Biochemist: How does a small helical protein grip a surface that mixes charged side chains, hydrophobic groups and exposed backbone? That is the problem posed by this site on the urease accessory protein UreE from Caulobacter.

The target sequence is: MSKTSPPKPPQAPSVLFRREIEAAIAGGASAKKMTLRLTLNDGRRLRRDDTVPLEQISYRGGEMHFLGVRVLEGGVAVSVLDQSPRA

The starting minibinder is: QTRRERHMDFARVMKEEFKDRPAAEKMMEFFNELEEVIRAGLDAGAPDLDEQLLAMVREQIRLAEQAGDPDLTRALRDLEAALELFIRRNQ

Structural biologist: Any polar group it buries needs a partner to replace the water it loses. All structures and effects on binding here are computed, judged from a predicted interface rather than measured.

Biochemist: What does R21D+R74N do to the starting binder?

Structural biologist: Binder Arg21, in a loop, hydrogen-bonds to the backbone of target Tyr59 and rests against target Arg60 despite their like charges. Arg74, in binder helix 4, has no stable contact. The pair is predicted to impair binding severely. Neither new residue holds on to the target, so the lost Arg21 contacts are the likelier cause, though the mutations aren't separated.

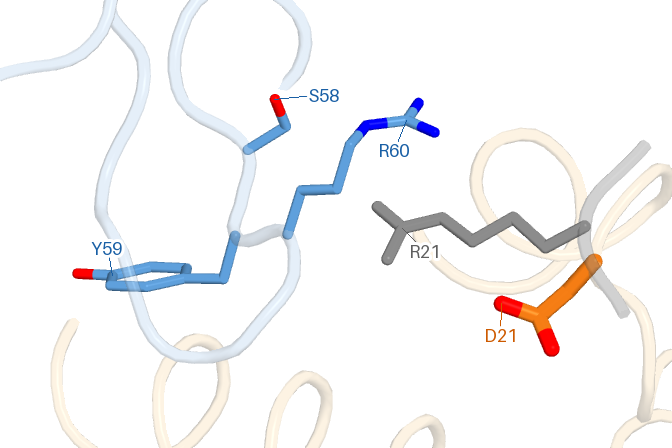
R21D near target Ser58, Tyr59 and Arg60, with the old side chain gray, the new one orange and target residues blue. Dashes in these pictures mark polar contacts in a single prediction; the discussion ignores those that don't recur across predictions.

Biochemist: And A81G, also made in the starting binder?

Structural biologist: Ala81, in helix 4, lies against target Tyr59. This design scores below the start. Glycine only grazes the tyrosine, so the missing methyl probably costs packing, and glycine may also loosen the helix.

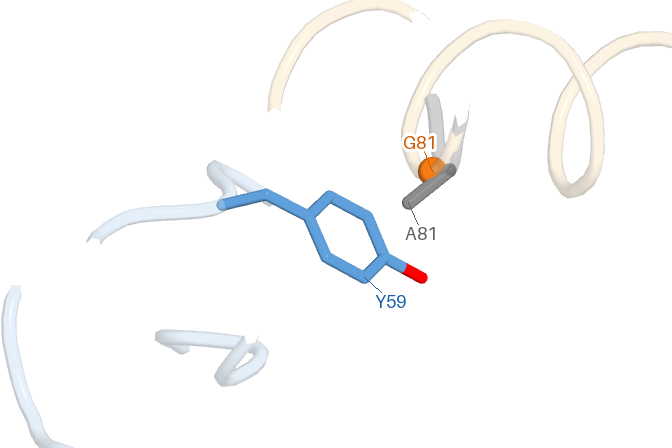
A81G beside target Tyr59.

Biochemist: What about E17Q+R88E?

Structural biologist: Glu17, in binder helix 1, just brushes target Ser58 and Arg60, while Arg88, in helix 4, sits near the like charge of target Arg47. The pair is expected to enhance affinity, and this becomes the best design so far. Gln17 hydrogen-bonds to the target backbone at Leu54 and Ile57 and leans on Ser58. Glu88 forms salt bridges with target Arg47 and Arg48, and binder Leu85 gains contact with Tyr59. Either mutation could help: one supplies an amide donor, and the other turns repulsion into attraction.

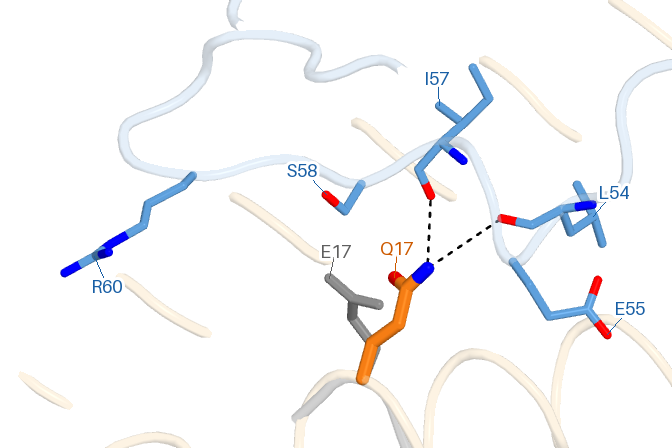
E17Q among target Leu54, Ile57, Ser58 and Arg60.

Biochemist: With those carried forward, what does R89S do?

Structural biologist: Arg89, in helix 4, hydrogen-bonds to the target backbone at Arg47, Asp49 and Val52. The modelled interface deteriorates sharply. Serine hardly reaches Arg47, and binder Phe10 loses target Leu54. Serine is probably too short to replace a guanidinium group that reaches into a cluster of carbonyls.

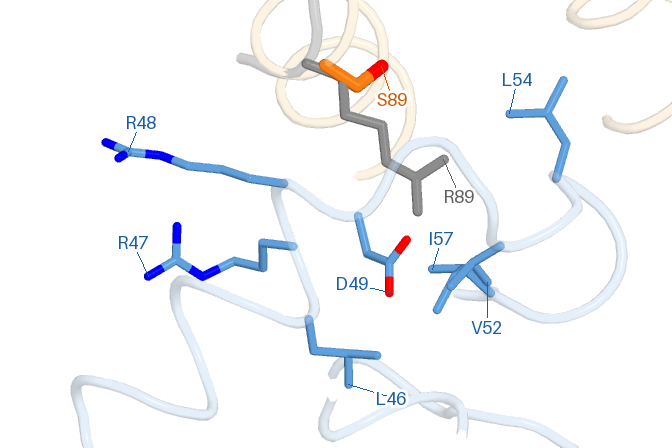
R89S with target Arg47, Asp49, Val52 and Leu54.

Biochemist: How does F10W+A81E fare?

Structural biologist: Phe10, in helix 1, rests on target Leu54, and Ala81 on target Tyr59. The result is a poorer predicted binder than the best design so far. Trp10 only skims Leu54, while Glu81 still meets Tyr59. The larger ring may fit badly, or the carboxylate may be costly to bury; the pair doesn't distinguish these.

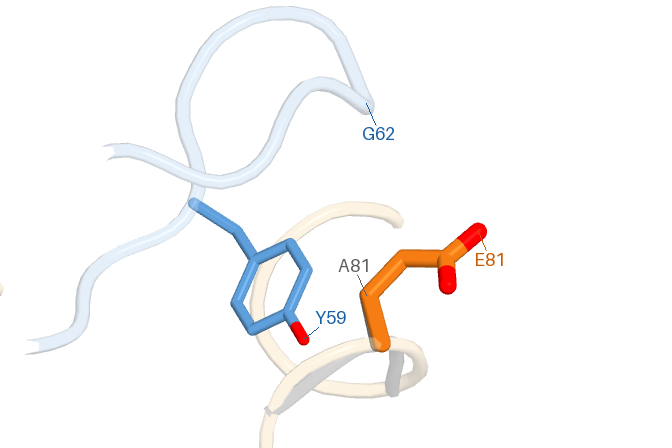
A81E near target Tyr59 and Gly62.

Biochemist: What happens with A75E?

Structural biologist: Ala75, in helix 4, makes no lasting contact with the target. The mutation is predicted to improve binding and is kept. Glu75 makes no lasting contact either, and binder Leu85 loses target Tyr59, so the contacts don't explain the gain. Long-range attraction to the site's arginines is only a possibility.

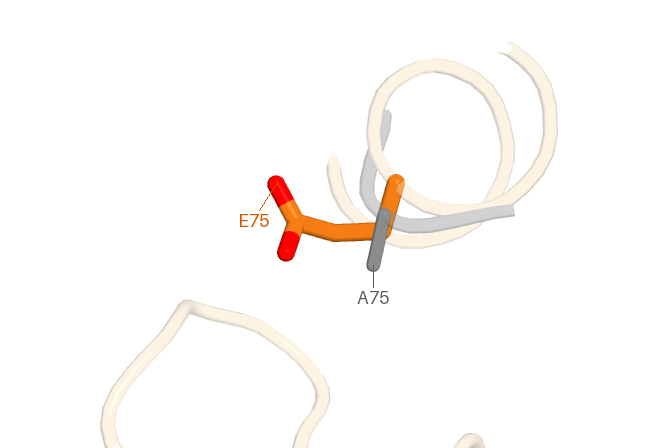
A75E, with no target residue close enough to be drawn.

Biochemist: Building on that, what about D78Q+E88Y?

Structural biologist: Asp78, in helix 4, lies against target Tyr59 and Arg60 and hydrogen-bonds to the backbone of Gly61 and Gly62. Glu88 pairs with target Arg47 and Arg48. This design scores below the best so far. Gln78 keeps the packing and the Gly62 bond but loses Gly61, and Tyr88 touches the arginines without salt bridges. Removing either negative charge could be responsible.

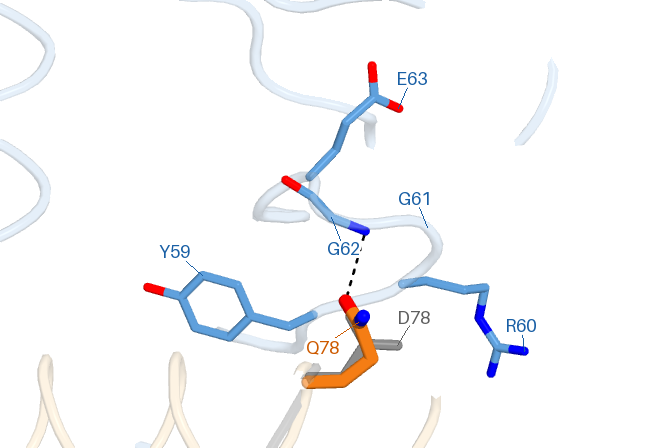
D78Q beside target Tyr59, Arg60, Gly61 and Gly62.

Biochemist: And V13A+Q17Y, both in helix 1?

Structural biologist: Val13 contacts target Leu54 and Glu55, while Gln17 bonds to the target's Ile57 backbone and touches Ser58. These mutations are expected to reduce affinity greatly. Ala13 retains only Glu55. Tyr17 stays on Ser58 but bonds to the Tyr59 backbone, and binder Arg21 loses its own bond there. The tyrosine may displace Arg21, and thinner packing at position 13 may also contribute.

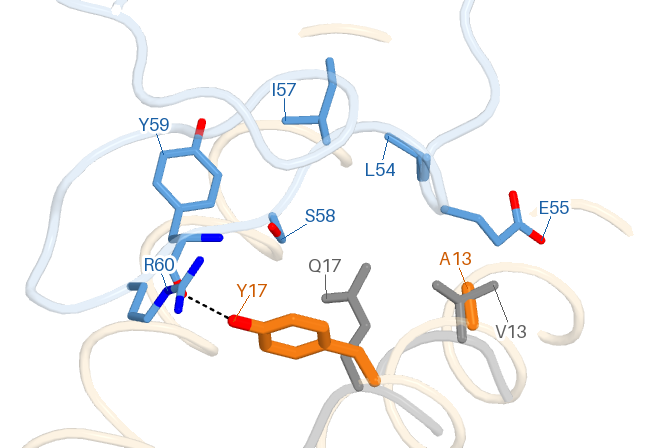
V13A+Q17Y with target Leu54, Glu55, Ile57, Ser58 and Tyr59.

Biochemist: What does R89F give?

Structural biologist: It replaces the arginine bonded to the backbone of target Arg47, Asp49 and Val52, and gives a much poorer predicted binder. Phe89 lies against Arg48, Asp49 and Asp50, but its ring cannot donate those hydrogen bonds. Binder Phe10 also loses Leu54, Leu85 loses Ile57, and Glu88 loses its bridge to Arg47. Taken with serine, this suggests that the position needs both reach and donors.

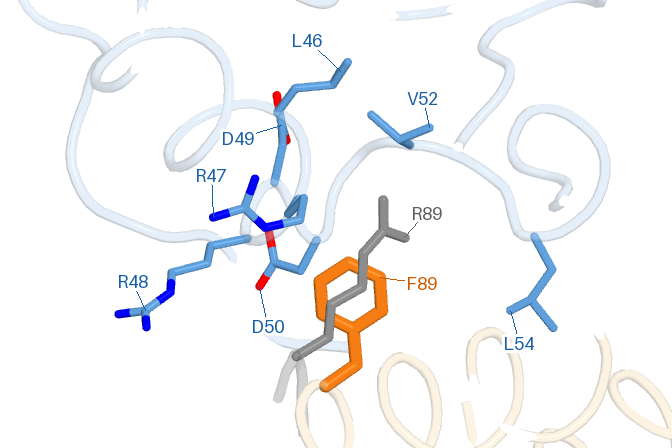
R89F among target Arg47, Arg48, Asp49, Asp50 and Val52.

Biochemist: How about Q17E+D78E?

Structural biologist: Gln17 bonds to the target backbone at Ile57, and Asp78 at Gly61 and Gly62. The design scores far below the best so far. The binder cannot be placed reliably, so there are no new contacts to interpret. Losing the amide donor or lengthening the acid might matter, but that is conjecture.

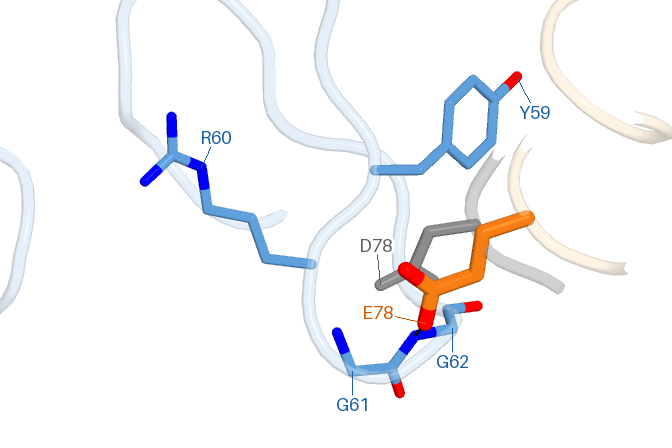
D78E with target Tyr59, Arg60, Gly61 and Gly62.

Biochemist: What is the effect of R21G+L85D?

Structural biologist: Arg21 engages target Tyr59 and Arg60, and Leu85, in helix 4, sits against target Arg47 and Ile57. The modelled interface deteriorates badly. Gly21 has no stable contact. Asp85 gains a salt bridge to Arg47 and a hydrogen bond to Tyr59 but leaves Ile57. Elsewhere, binder Phe10 and Ala82 lose their packing, and Arg89 its bond to Arg47. Burying a charge may cost more than the new bonds repay, though removing Arg21 confounds that reading.

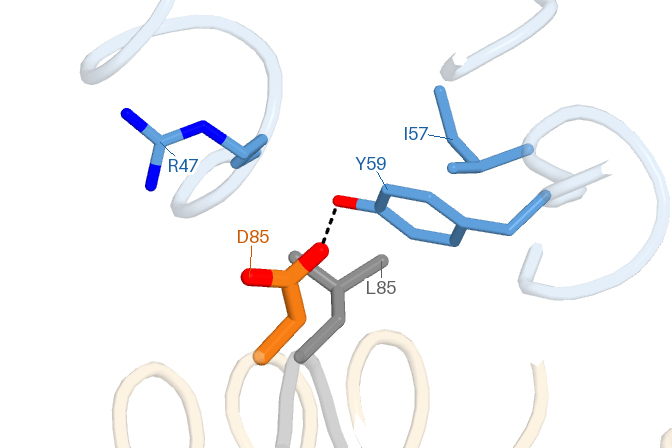
L85D beside target Arg47, Ile57 and Tyr59.

Biochemist: And R21Q alone?

Structural biologist: Arg21 again starts out bonded to the target's Tyr59 backbone and lying along Arg60. Glutamine is predicted to impair binding. It loses the bond and scarcely meets Arg60, although binder Arg74 now touches Gly61. This isolates position 21, and suggests that arginine's reach and hydrogen bonding outweigh the nearby like charge.

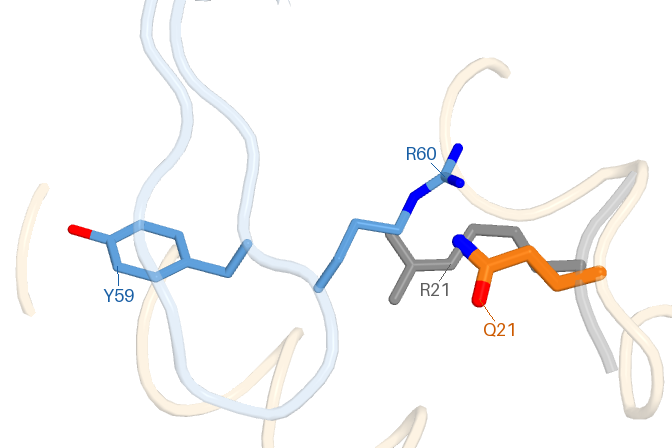
R21Q near target Tyr59 and Arg60.

Biochemist: Where does E88I+R89A land?

Structural biologist: Glu88 bridges to target Arg47 and Arg48, and Arg89 bonds to the adjoining backbone. The design scores below the best so far. Ile88 merely rests on Arg48, and Ala89 grazes Arg47 and Asp50. Binder Leu85 regains Tyr59, while Phe10 loses Leu54. The missing polar interactions probably account for the drop, though the contacts don't explain why it is milder than with R89S.

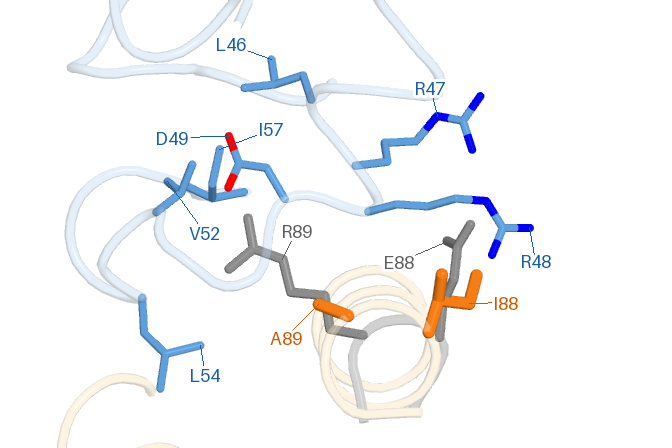
E88I+R89A with target Arg47, Arg48, Asp49 and Val52.

Biochemist: What does L85Y do?

Structural biologist: Leu85 touches target Arg47 and Ile57. With tyrosine the modelled interface improves, making this the best design so far. Tyr85 keeps those contacts and extends to target Tyr59 and Met64. Binder Phe86 takes over from Phe10 on Leu54, and Arg89 gains a backbone bond to Asp50 while giving up the one to Arg47. The ring seems to fill space that leucine leaves open.

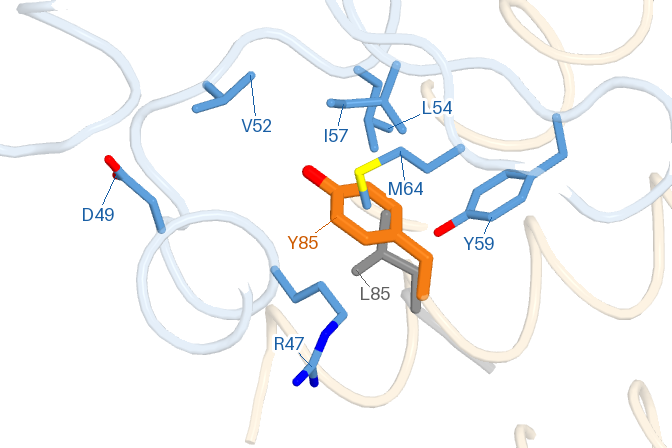
L85Y among target Arg47, Ile57, Tyr59 and Met64.

Biochemist: From there, what about Y85W?

Structural biologist: Tyr85 spans target Arg47, Ile57, Tyr59 and Met64. Predicted binding is essentially unchanged, so tyrosine stays. Trp85 covers the same residues and adds Leu54 and a bond to the Arg47 backbone, but binder Phe86 loses Leu54. The gains and the loss may cancel.

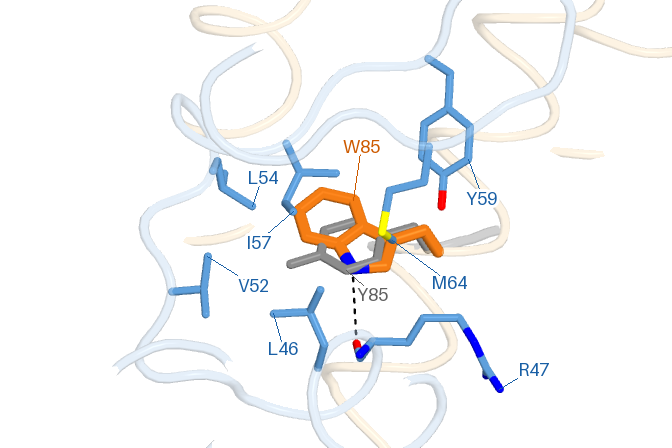
Y85W with target Arg47, Leu54, Ile57, Tyr59 and Met64.

Biochemist: And A82L?

Structural biologist: Ala82, in helix 4, lies against target Tyr59. The design scores about level with the best so far, and alanine is retained. Leu82 still touches only Tyr59, while target Leu54 exchanges binder Phe86 and Arg89 for Phe10 and Tyr85. The extra bulk appears to be tolerated without finding a new partner.

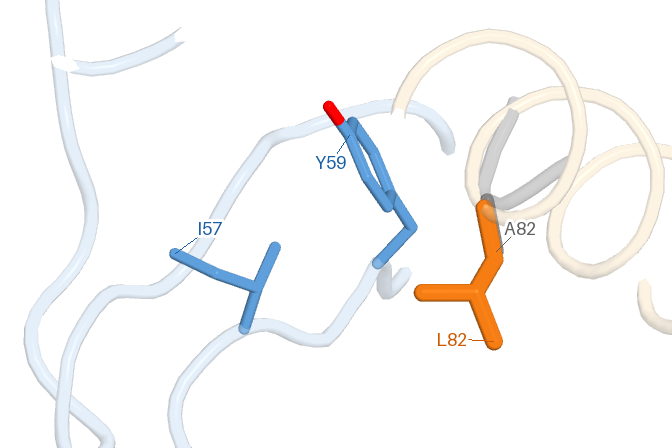
A82L near target Ile57 and Tyr59.

Biochemist: How does D78E+Y85F fare?

Structural biologist: Asp78 bonds to target Gly61 and Gly62, and Tyr85 covers the patch around Ile57 and Met64. The pair is expected to reduce affinity substantially. Yet Glu78 keeps the same partners, as does Phe85, which adds Leu54. Binder Phe86 loses Leu54, Glu88 its packing on Arg48, and Arg89 its bond to Asp50. The longer acid might shift the helix, or the hydroxyl might matter, but the contacts don't clearly explain so large a drop.

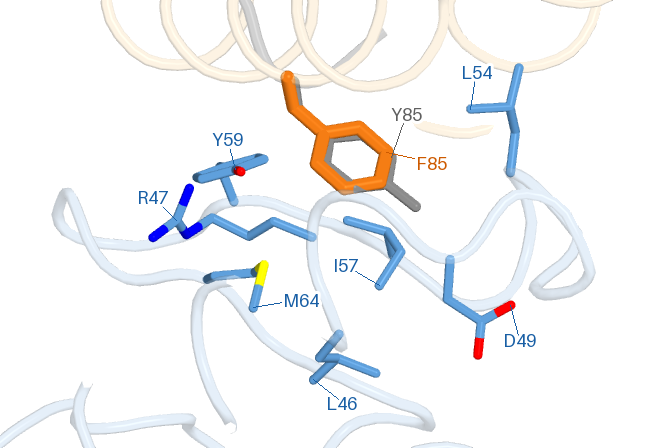
Y85F among target Arg47, Leu54, Ile57, Tyr59 and Met64.

Biochemist: What happens with Y85M?

Structural biologist: Tyr85 contacts target Arg47, Ile57, Tyr59 and Met64. Methionine makes a poorer predicted binder. It loses Met64 while keeping the others, binder Arg89 moves its bond from Asp50 to Asp49, and Phe10 returns to Leu54. A flexible chain probably fills this patch less well than a broad ring.

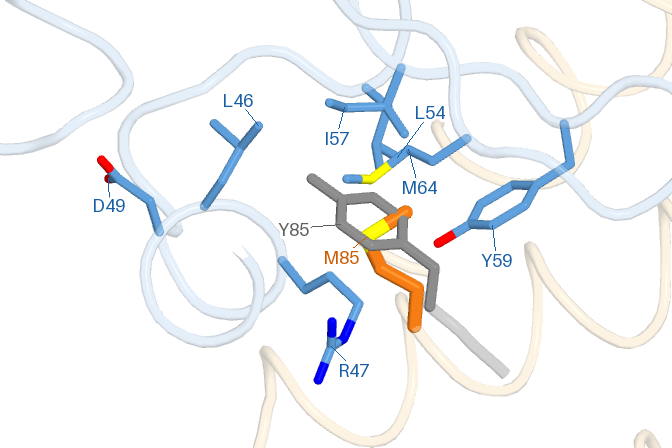
Y85M beside target Arg47, Ile57, Tyr59 and Met64.

Biochemist: Which design is best overall?

Structural biologist: The one carrying E17Q+A75E+L85Y+R88E, which scores far above the start and has a confidently predicted interface.

Its sequence is: QTRRERHMDFARVMKEQFKDRPAAEKMMEFFNELEEVIRAGLDAGAPDLDEQLLAMVREQIRLAEQAGDPDLTRELRDLEAALEYFIERNQ

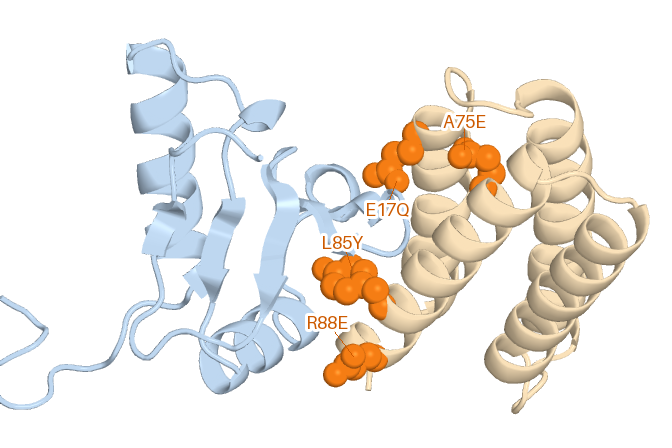
The final complex, with the target pale blue, the binder pale orange and side chains that differ from the start as orange spheres.

Biochemist: So what does this target want from a binder?

Structural biologist: The predictions favor side chains that hydrogen-bond to its exposed backbone: binder Arg89 to Asp50 and Val52, Arg21 to Tyr59, Gln17 to Ile57, and Asp78 to Gly61 and Gly62. They also favor Glu88 opposite target Arg47 and Arg48. Single mutations support the two binder arginines, whereas the evidence for Gln17, Asp78 and Glu88 comes from pairs. Glu75 is favored for no evident structural reason.

For packing, they favor tyrosine or tryptophan at binder position 85, reaching target Met64, with Ala81 and either alanine or leucine at 82 against Tyr59. Binder Val13 and Phe86 cover target Leu54, and Arg12 forms a salt bridge with target Glu55.

They argue against replacing Arg21 or Arg89, against glycine at 81, and against leucine or methionine in place of the ring at 85. Every design that lengthens Asp78 also scores lower, always alongside another mutation, so even a conservative change there deserves caution.